Antibody Fv variants against the Marinobacter Doc toxin

The target is the death on curing protein (Doc toxin) from Marinobacter.

Target sequence: MKPWKVILTDAALTDLDAILETTLEEFGTLQLKRYTEQIERAIRELEEAGNLAPLLKQRPDIRPGIATYPLAREGKASPHQFYLKMENDAHNQSIIILRVLHQRMDPEAHL

Starting Fv, numbered sequentially along each chain: VH: QVQLVQSGAEVKKPGASVKVSCKASGYTFTFYLIHWVRQAPGQGLEWMGYILPGSGRTKYNEKFKGKATMTSDTSASTAYMELSSLRSDDTAVYYCARDFEGVHGFEYWGQGTTVTVSS VL: DIVMTQSPSTLSASVGDRVTITCKASQSVGIYLAWYQQKPGKAPKLLISDASRLLSGVPSRFSGSGSGTEFTLTISSLQPDDFATYFCQQDGSDTHTFGQGTKLEIK

Every structure and every effect on binding described here is computed rather than measured.

1. Heavy-chain T30K+G54R+E101W scores far below the starting Fv, which is the first template. In the template, heavy-chain Thr30 and Gly54 only brush target Asp17, and Glu101 in CDR-H3 sits near the like charge of target Glu40. The mutant cannot be placed reliably on the target, so its contacts are unknown. All three replacements are larger and may crowd the interface, but none can be singled out.

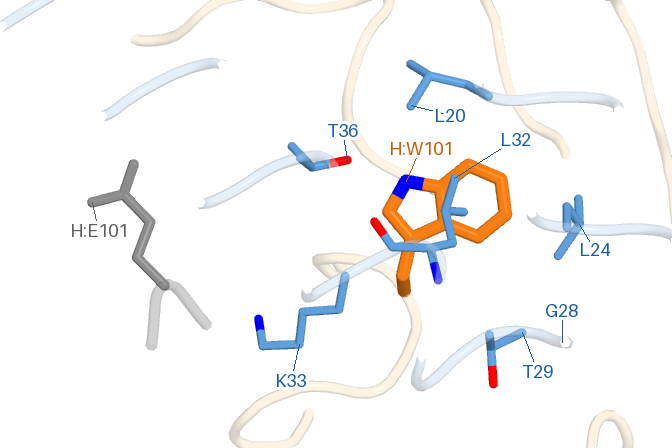
Heavy-chain E101W laid onto the template's pose, with the old side chain gray, the new one orange and target residues, including Leu32, Lys33 and Thr36, blue. Each close-up shows one of several predicted models, with close polar atoms joined by dashes; the text goes by what most predictions agree on, which may be fewer bonds.

2. Heavy-chain G54Y+R57K with light-chain D94E is expected to be a much weaker binder than the template. Heavy-chain Arg57 in CDR-H2 normally lies against target Glu21 and forms a salt bridge with Glu25, while light-chain Asp94 in CDR-L3 hydrogen-bonds to target Thr29, including its backbone. No dependable pose emerges for the mutant. Both charges are conserved, so altered reach and geometry may be the problem, or else the bulky ring replacing a glycine.

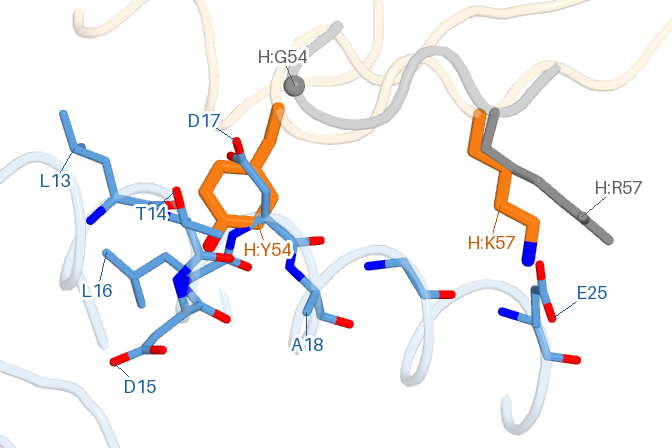
Heavy-chain G54Y+R57K laid onto the template's pose, near target Asp17, Glu21 and Glu25.

3. Heavy-chain F100R is computed to be favorable, and this mutant becomes the template. With either side chain, this CDR-H3 residue hydrogen-bonds to target Lys33 through its backbone. The differences appear in its neighbors: heavy-chain Asp99 gains a salt bridge with Lys33, and heavy-chain His104 stops resting against target Leu30. The benefit therefore looks indirect, perhaps a shift in the loop that presents Asp99 to the lysine.

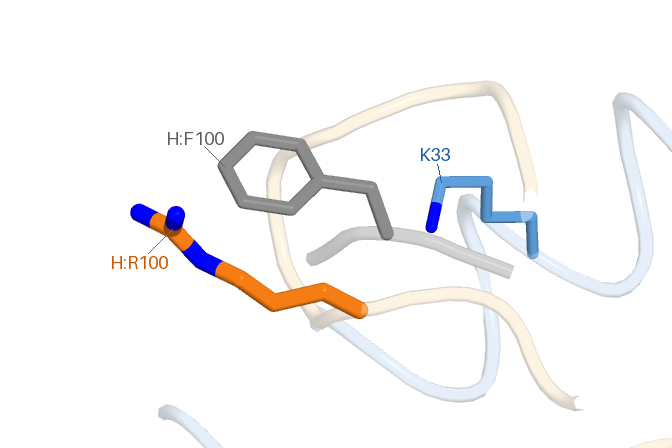
Heavy-chain F100R beside target Lys33.

4. Heavy-chain R100Q+V103I with light-chain S93T is expected to hurt, and the template is kept. Heavy-chain positions 100 and 103 both lose their backbone hydrogen bonds to target Lys33, whereas light-chain position 93 grazes target Thr29 before and after. Among other changes, light-chain His96 loses its hydrogen bond to Thr29 and heavy-chain Tyr32 no longer lies against target Glu40. Side chains influence loop shape, so a displaced CDR-H3 backbone is a plausible explanation.

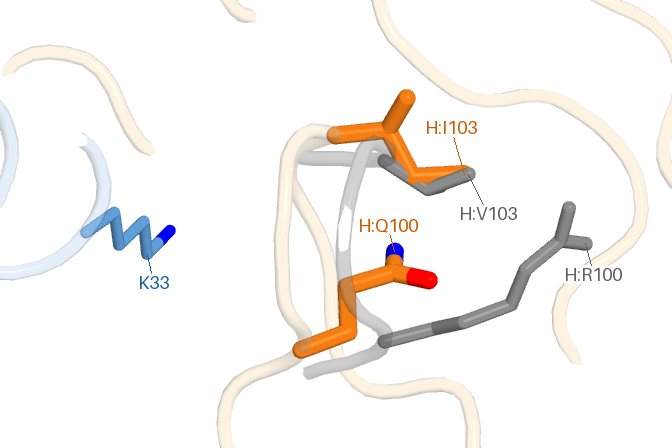
Heavy-chain R100Q+V103I around target Lys33.

5. Heavy-chain H104D scores level with the template and is not carried forward. His104 in CDR-H3 leans on target Lys33, while the shorter aspartate only skims it. Light-chain Asp91 picks up a salt bridge with that lysine, but the backbones of heavy-chain Arg100 and Gly102 lose their hydrogen bonds to target Lys33 and Glu37, respectively. Gains and losses may cancel, and the new acid itself forms no salt bridge despite having a lysine nearby.

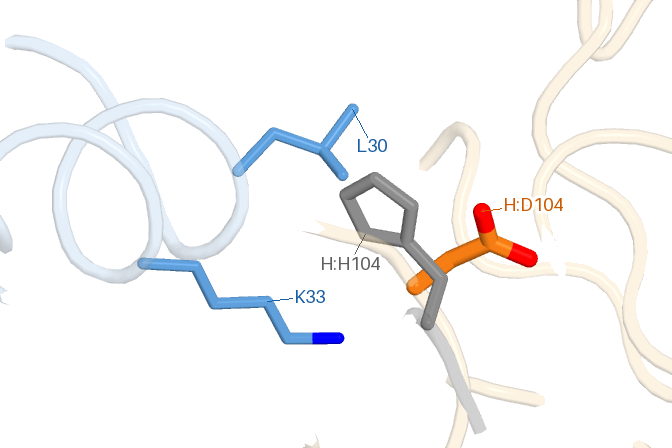
Heavy-chain H104D with target Leu30 and Lys33.

6. Heavy-chain T28I+E107A is expected to be a stronger binder, so both mutations join the template. Thr28 in CDR-H1 has no lasting contact, whereas isoleucine just reaches target Leu8, Leu13 and Ile43, a nonpolar patch suited to a hydrocarbon side chain. Position 107 in CDR-H3 stays off the target, although heavy-chain Asp99 now also packs against target Lys33. The light hydrophobic contact could explain the gain, but so could removing a charge from CDR-H3, and the two are not tested apart.

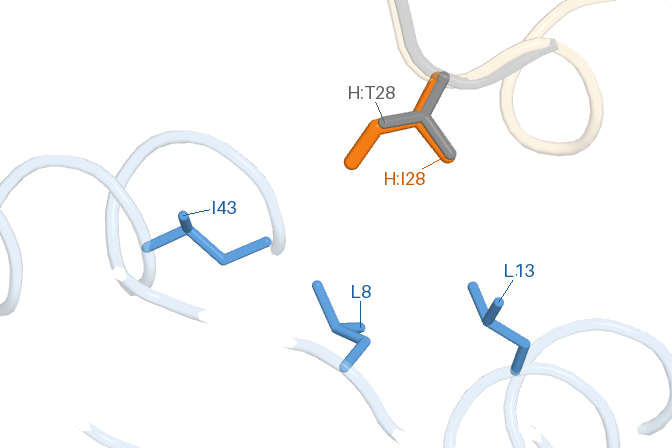
Heavy-chain T28I with target Leu8, Leu13 and Ile43.

7. Heavy-chain F31L is computed to be about neutral, so the template keeps phenylalanine. This CDR-H1 ring nestles among target Leu16, Ile39, Glu40 and Ile43. Leucine retains the packing against Ile39 and Glu40 and makes a backbone hydrogen bond to target Thr36, while light-chain His96 loses its hydrogen bond to target Thr29. A smaller hydrophobic side chain apparently serves this largely nonpolar surface about as well.

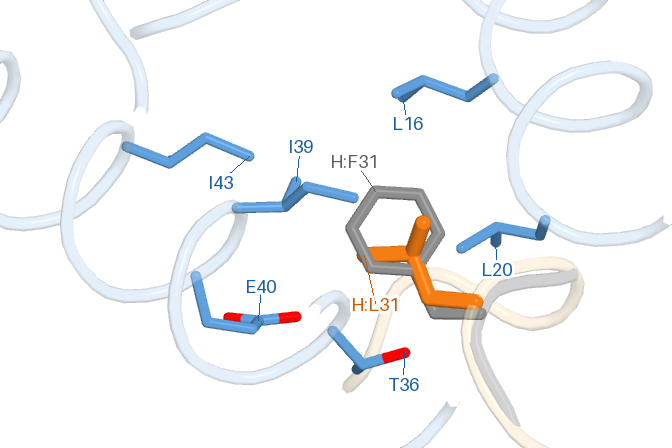
Heavy-chain F31L among target Leu16, Leu20, Thr36, Ile39, Glu40 and Ile43.

8. Heavy-chain F106Y is expected neither to help nor to hurt, and it is left out. Neither ring at this CDR-H3 position makes a sustained contact with the target, which may be why the added hydroxyl matters so little. The hydrogen bond from light-chain His96 to target Thr29 disappears again, suggesting that this bond alone is dispensable.

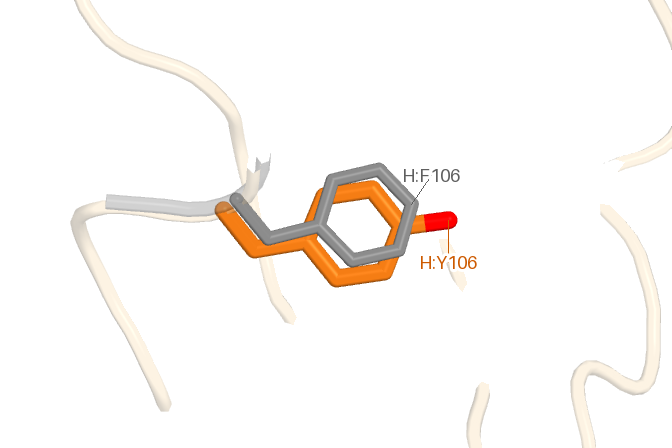
Heavy-chain F106Y, with no target residue close enough to draw.

9. Heavy-chain V103E with light-chain D94F+H96S scores below the template and is dropped. In CDR-L3, Asp94 and His96 both touch and hydrogen-bond to target Thr29. Their replacements give that up: Phe94 keeps only the contact with target Gly28, and Ser96 has no steady partner. Heavy-chain Glu103 preserves its backbone hydrogen bond to target Lys33, though heavy-chain Arg100 loses its own. Releasing Thr29 is a likely cost, and a new salt bridge from light-chain Asp91 to Lys33 evidently does not offset the combined losses.

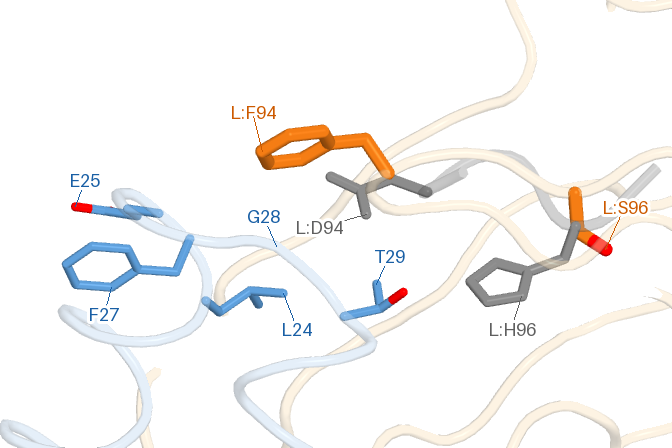
Light-chain D94F+H96S near target Leu24, Glu25, Phe27, Gly28 and Thr29.

10. Heavy-chain Y50R+R100H is computed to be highly unfavorable, leaving the template unchanged. Tyr50 in CDR-H2 spans target Leu24 and Thr29, while arginine keeps only Leu24 and brings a charge to that nonpolar side chain. In CDR-H3, His100 loses the backbone hydrogen bond to target Lys33, as Gln100 does in mutant 4. Either mutation could account for much of the drop.

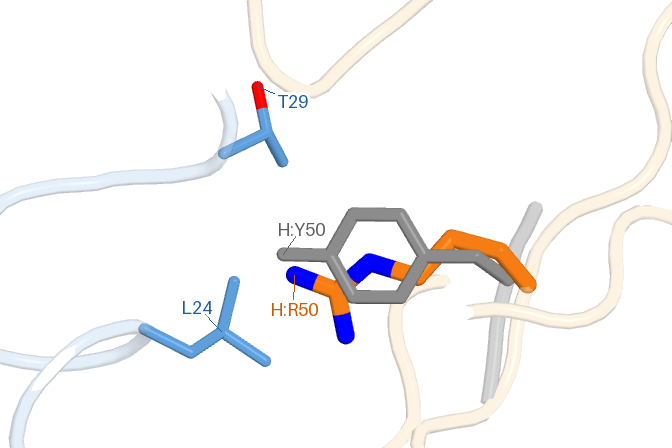
Heavy-chain Y50R with target Leu24 and Thr29.

11. Heavy-chain S55G+E101H with light-chain D91V scores above the template and replaces it. Heavy-chain Glu101 has a salt bridge with target Arg44 but also sits close to the negative charge of target Glu40. Histidine gives up the bridge, still rests on target Glu37 and hydrogen-bonds to Glu40. Heavy-chain Gly55 touches target Glu21 more lightly than serine, and light-chain position 91 remains at the fringe of target Leu30. Elsewhere, heavy-chain Thr30 gains a hydrogen bond to target Asp17, and heavy-chain Leu52 reaches target Leu32. Trading repulsion for a hydrogen bond is an appealing explanation, but the credit belongs to the three mutations together.

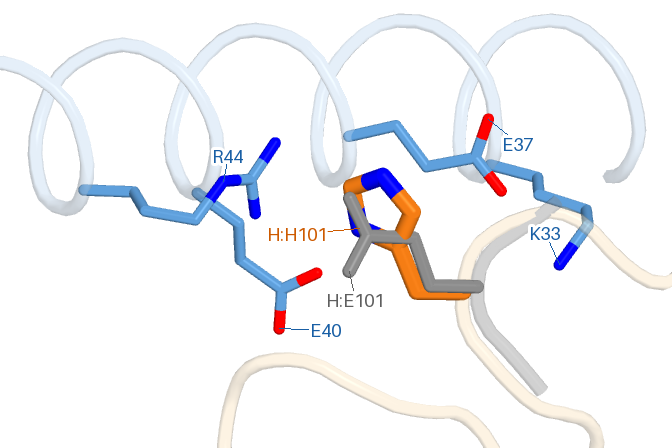
Heavy-chain E101H with target Lys33, Glu37, Glu40 and Arg44.

12. Heavy-chain T30G+F31D+G55I is expected to hurt severely and is not kept. In the template, heavy-chain Thr30 bonds to target Asp17, Phe31 covers a surface that includes target Leu16, Ile39 and Ile43, and Gly55 skirts target Asp17 and Glu21. The mutant has no trustworthy pose to compare. Aspartate at position 31 would put a negative charge on a nonpolar patch beside target Glu40, making it a reasonable suspect, though the lost hydroxyl at 30 and added bulk at 55 may contribute.

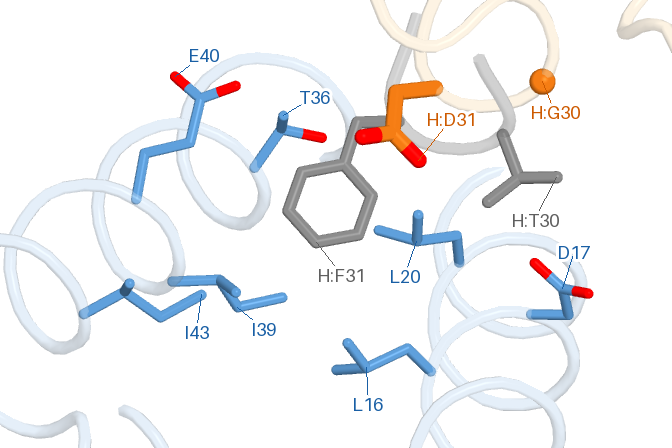
Heavy-chain T30G+F31D with target residues including Leu16, Asp17, Ile39, Glu40 and Ile43.

13. Light-chain Y32D+G92R is expected to be a weaker binder, so the template stands. Tyr32 in CDR-L1 lies against target Leu30 and hydrogen-bonds to target Arg34. Aspartate hardly reaches the leucine and does not pair with the arginine, perhaps because it is too short. Arg92 in CDR-L3 makes only the glancing contact with Leu30 that glycine does. The hydrogen bonds from heavy-chain Thr30 to target Asp17 and from light-chain His96 to target Thr29 also go, so the cost may be spread over several sites.

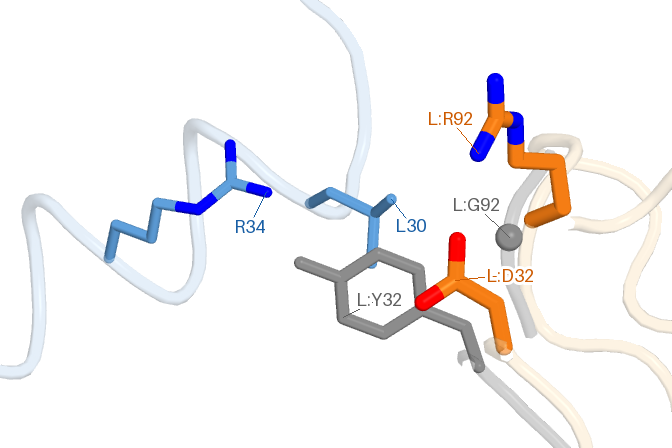
Light-chain Y32D+G92R beside target Leu30 and Arg34.

14. Heavy-chain F31L, now made on the current template, scores about the same and is not adopted. Leucine keeps the backbone hydrogen bond to target Thr36 and the packing against Ile39, but gives up the ring's close contacts with target Leu16, Thr36, Glu40 and Ile43. The contacts do not explain why this costs so little. Together with mutant 7, it suggests that the position does not need an aromatic ring.

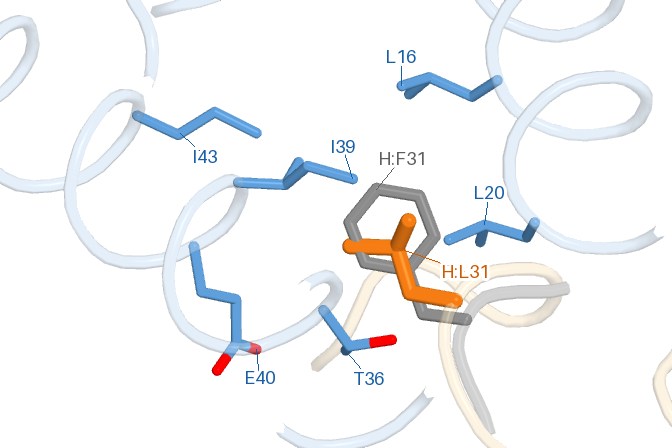
Heavy-chain F31L surrounded by target Leu16, Leu20, Thr36, Ile39, Glu40 and Ile43.

15. Heavy-chain D99A is computed to be strongly unfavorable, and Asp99 stays. The aspartate packs against target Lys33 and forms a salt bridge with it, whereas alanine has no charge and scarcely reaches it. The effect also spreads: heavy-chain Arg57 loses its packing and salt bridge with target Glu21, and light-chain Asp94 comes away from target Gly28. As a single mutation, this is good evidence that Asp99 matters, probably by anchoring CDR-H3 to the lysine.

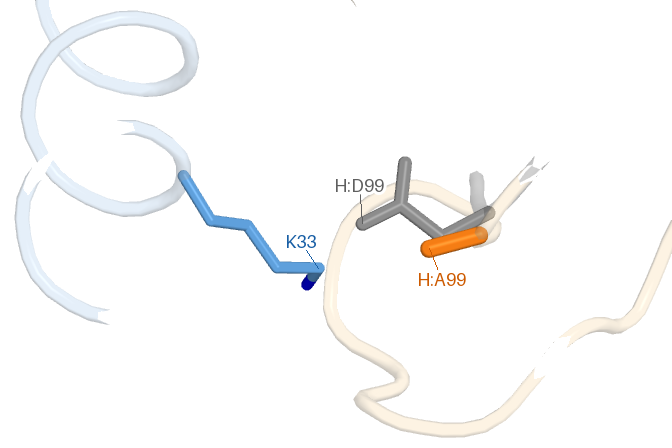
Heavy-chain D99A beside target Lys33.

16. Heavy-chain L33D scores far below the template and is discarded. Leu33 in CDR-H1 sits against target Thr29 and Leu32, and with aspartate there the complex can no longer be modelled with confidence. The two side chains branch alike, so the likely problem is the cost of stripping water from a carboxylate at a site that offers no positive partner.

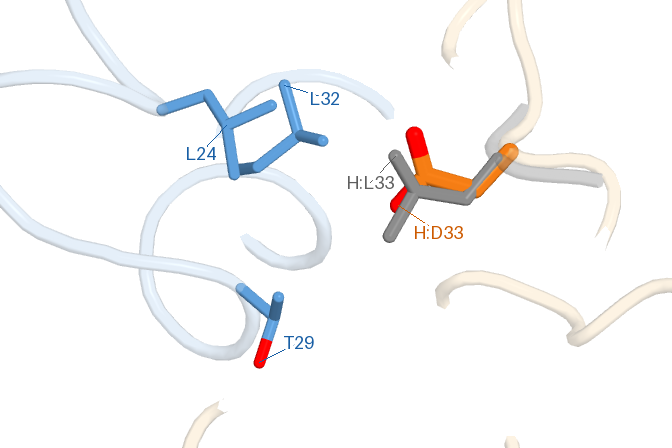
Heavy-chain L33D laid onto the template's pose, near target Leu24, Thr29 and Leu32.

The best design overall is mutant 11, which carries heavy-chain T28I+S55G+F100R+E101H+E107A and light-chain D91V. It is predicted to be a much stronger binder than the starting Fv.

Final sequence: VH: QVQLVQSGAEVKKPGASVKVSCKASGYIFTFYLIHWVRQAPGQGLEWMGYILPGGGRTKYNEKFKGKATMTSDTSASTAYMELSSLRSDDTAVYYCARDRHGVHGFAYWGQGTTVTVSS VL: DIVMTQSPSTLSASVGDRVTITCKASQSVGIYLAWYQQKPGKAPKLLISDASRLLSGVPSRFSGSGSGTEFTLTISSLQPDDFATYFCQQVGSDTHTFGQGTKLEIK

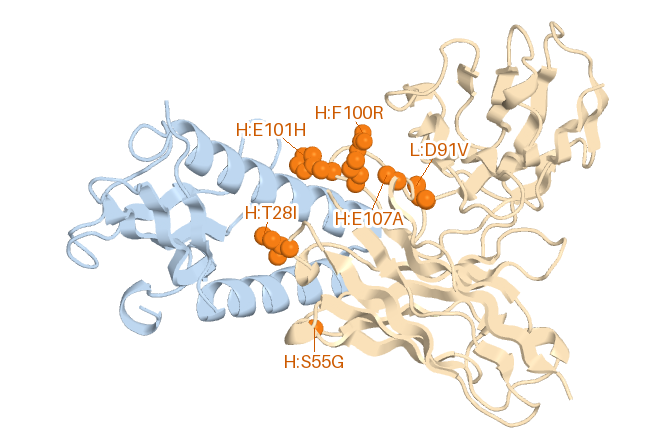
The final complex, with the target pale blue, the Fv pale orange and the side chains that differ from the start as orange spheres.

Against this mostly helical site, the predictions favor hydrophobic or aromatic side chains at heavy-chain positions 31, 33, 50 and 52, covering target Leu16, Leu20, Leu24, Leu32, Ile39 and Ile43. Phenylalanine and leucine both serve at 31, and isoleucine at 28 may extend the coverage. Every mutant that puts a charge at 31, 33 or 50 scores far lower, although only L33D is tested alone.

Around that patch, the predictions favor well-placed polar partners. The clearest is heavy-chain Asp99 opposite target Lys33, accompanied by heavy-chain Arg100 and a CDR-H3 backbone that hydrogen-bonds to target Lys33 and Glu37. With less certainty, since they change only in combinations, the preferred set includes heavy-chain Arg57 for target Glu21 and Glu25, heavy-chain His101 in place of an acid near target Glu40, light-chain Tyr32 for target Leu30 and Arg34, and light-chain Asp94 for target Thr29. The things to avoid, by these predictions, are charges on the hydrophobic face, loss of the acid at heavy-chain position 99, and combinations that pull CDR-H3 off target Lys33 or CDR-L3 off target Thr29.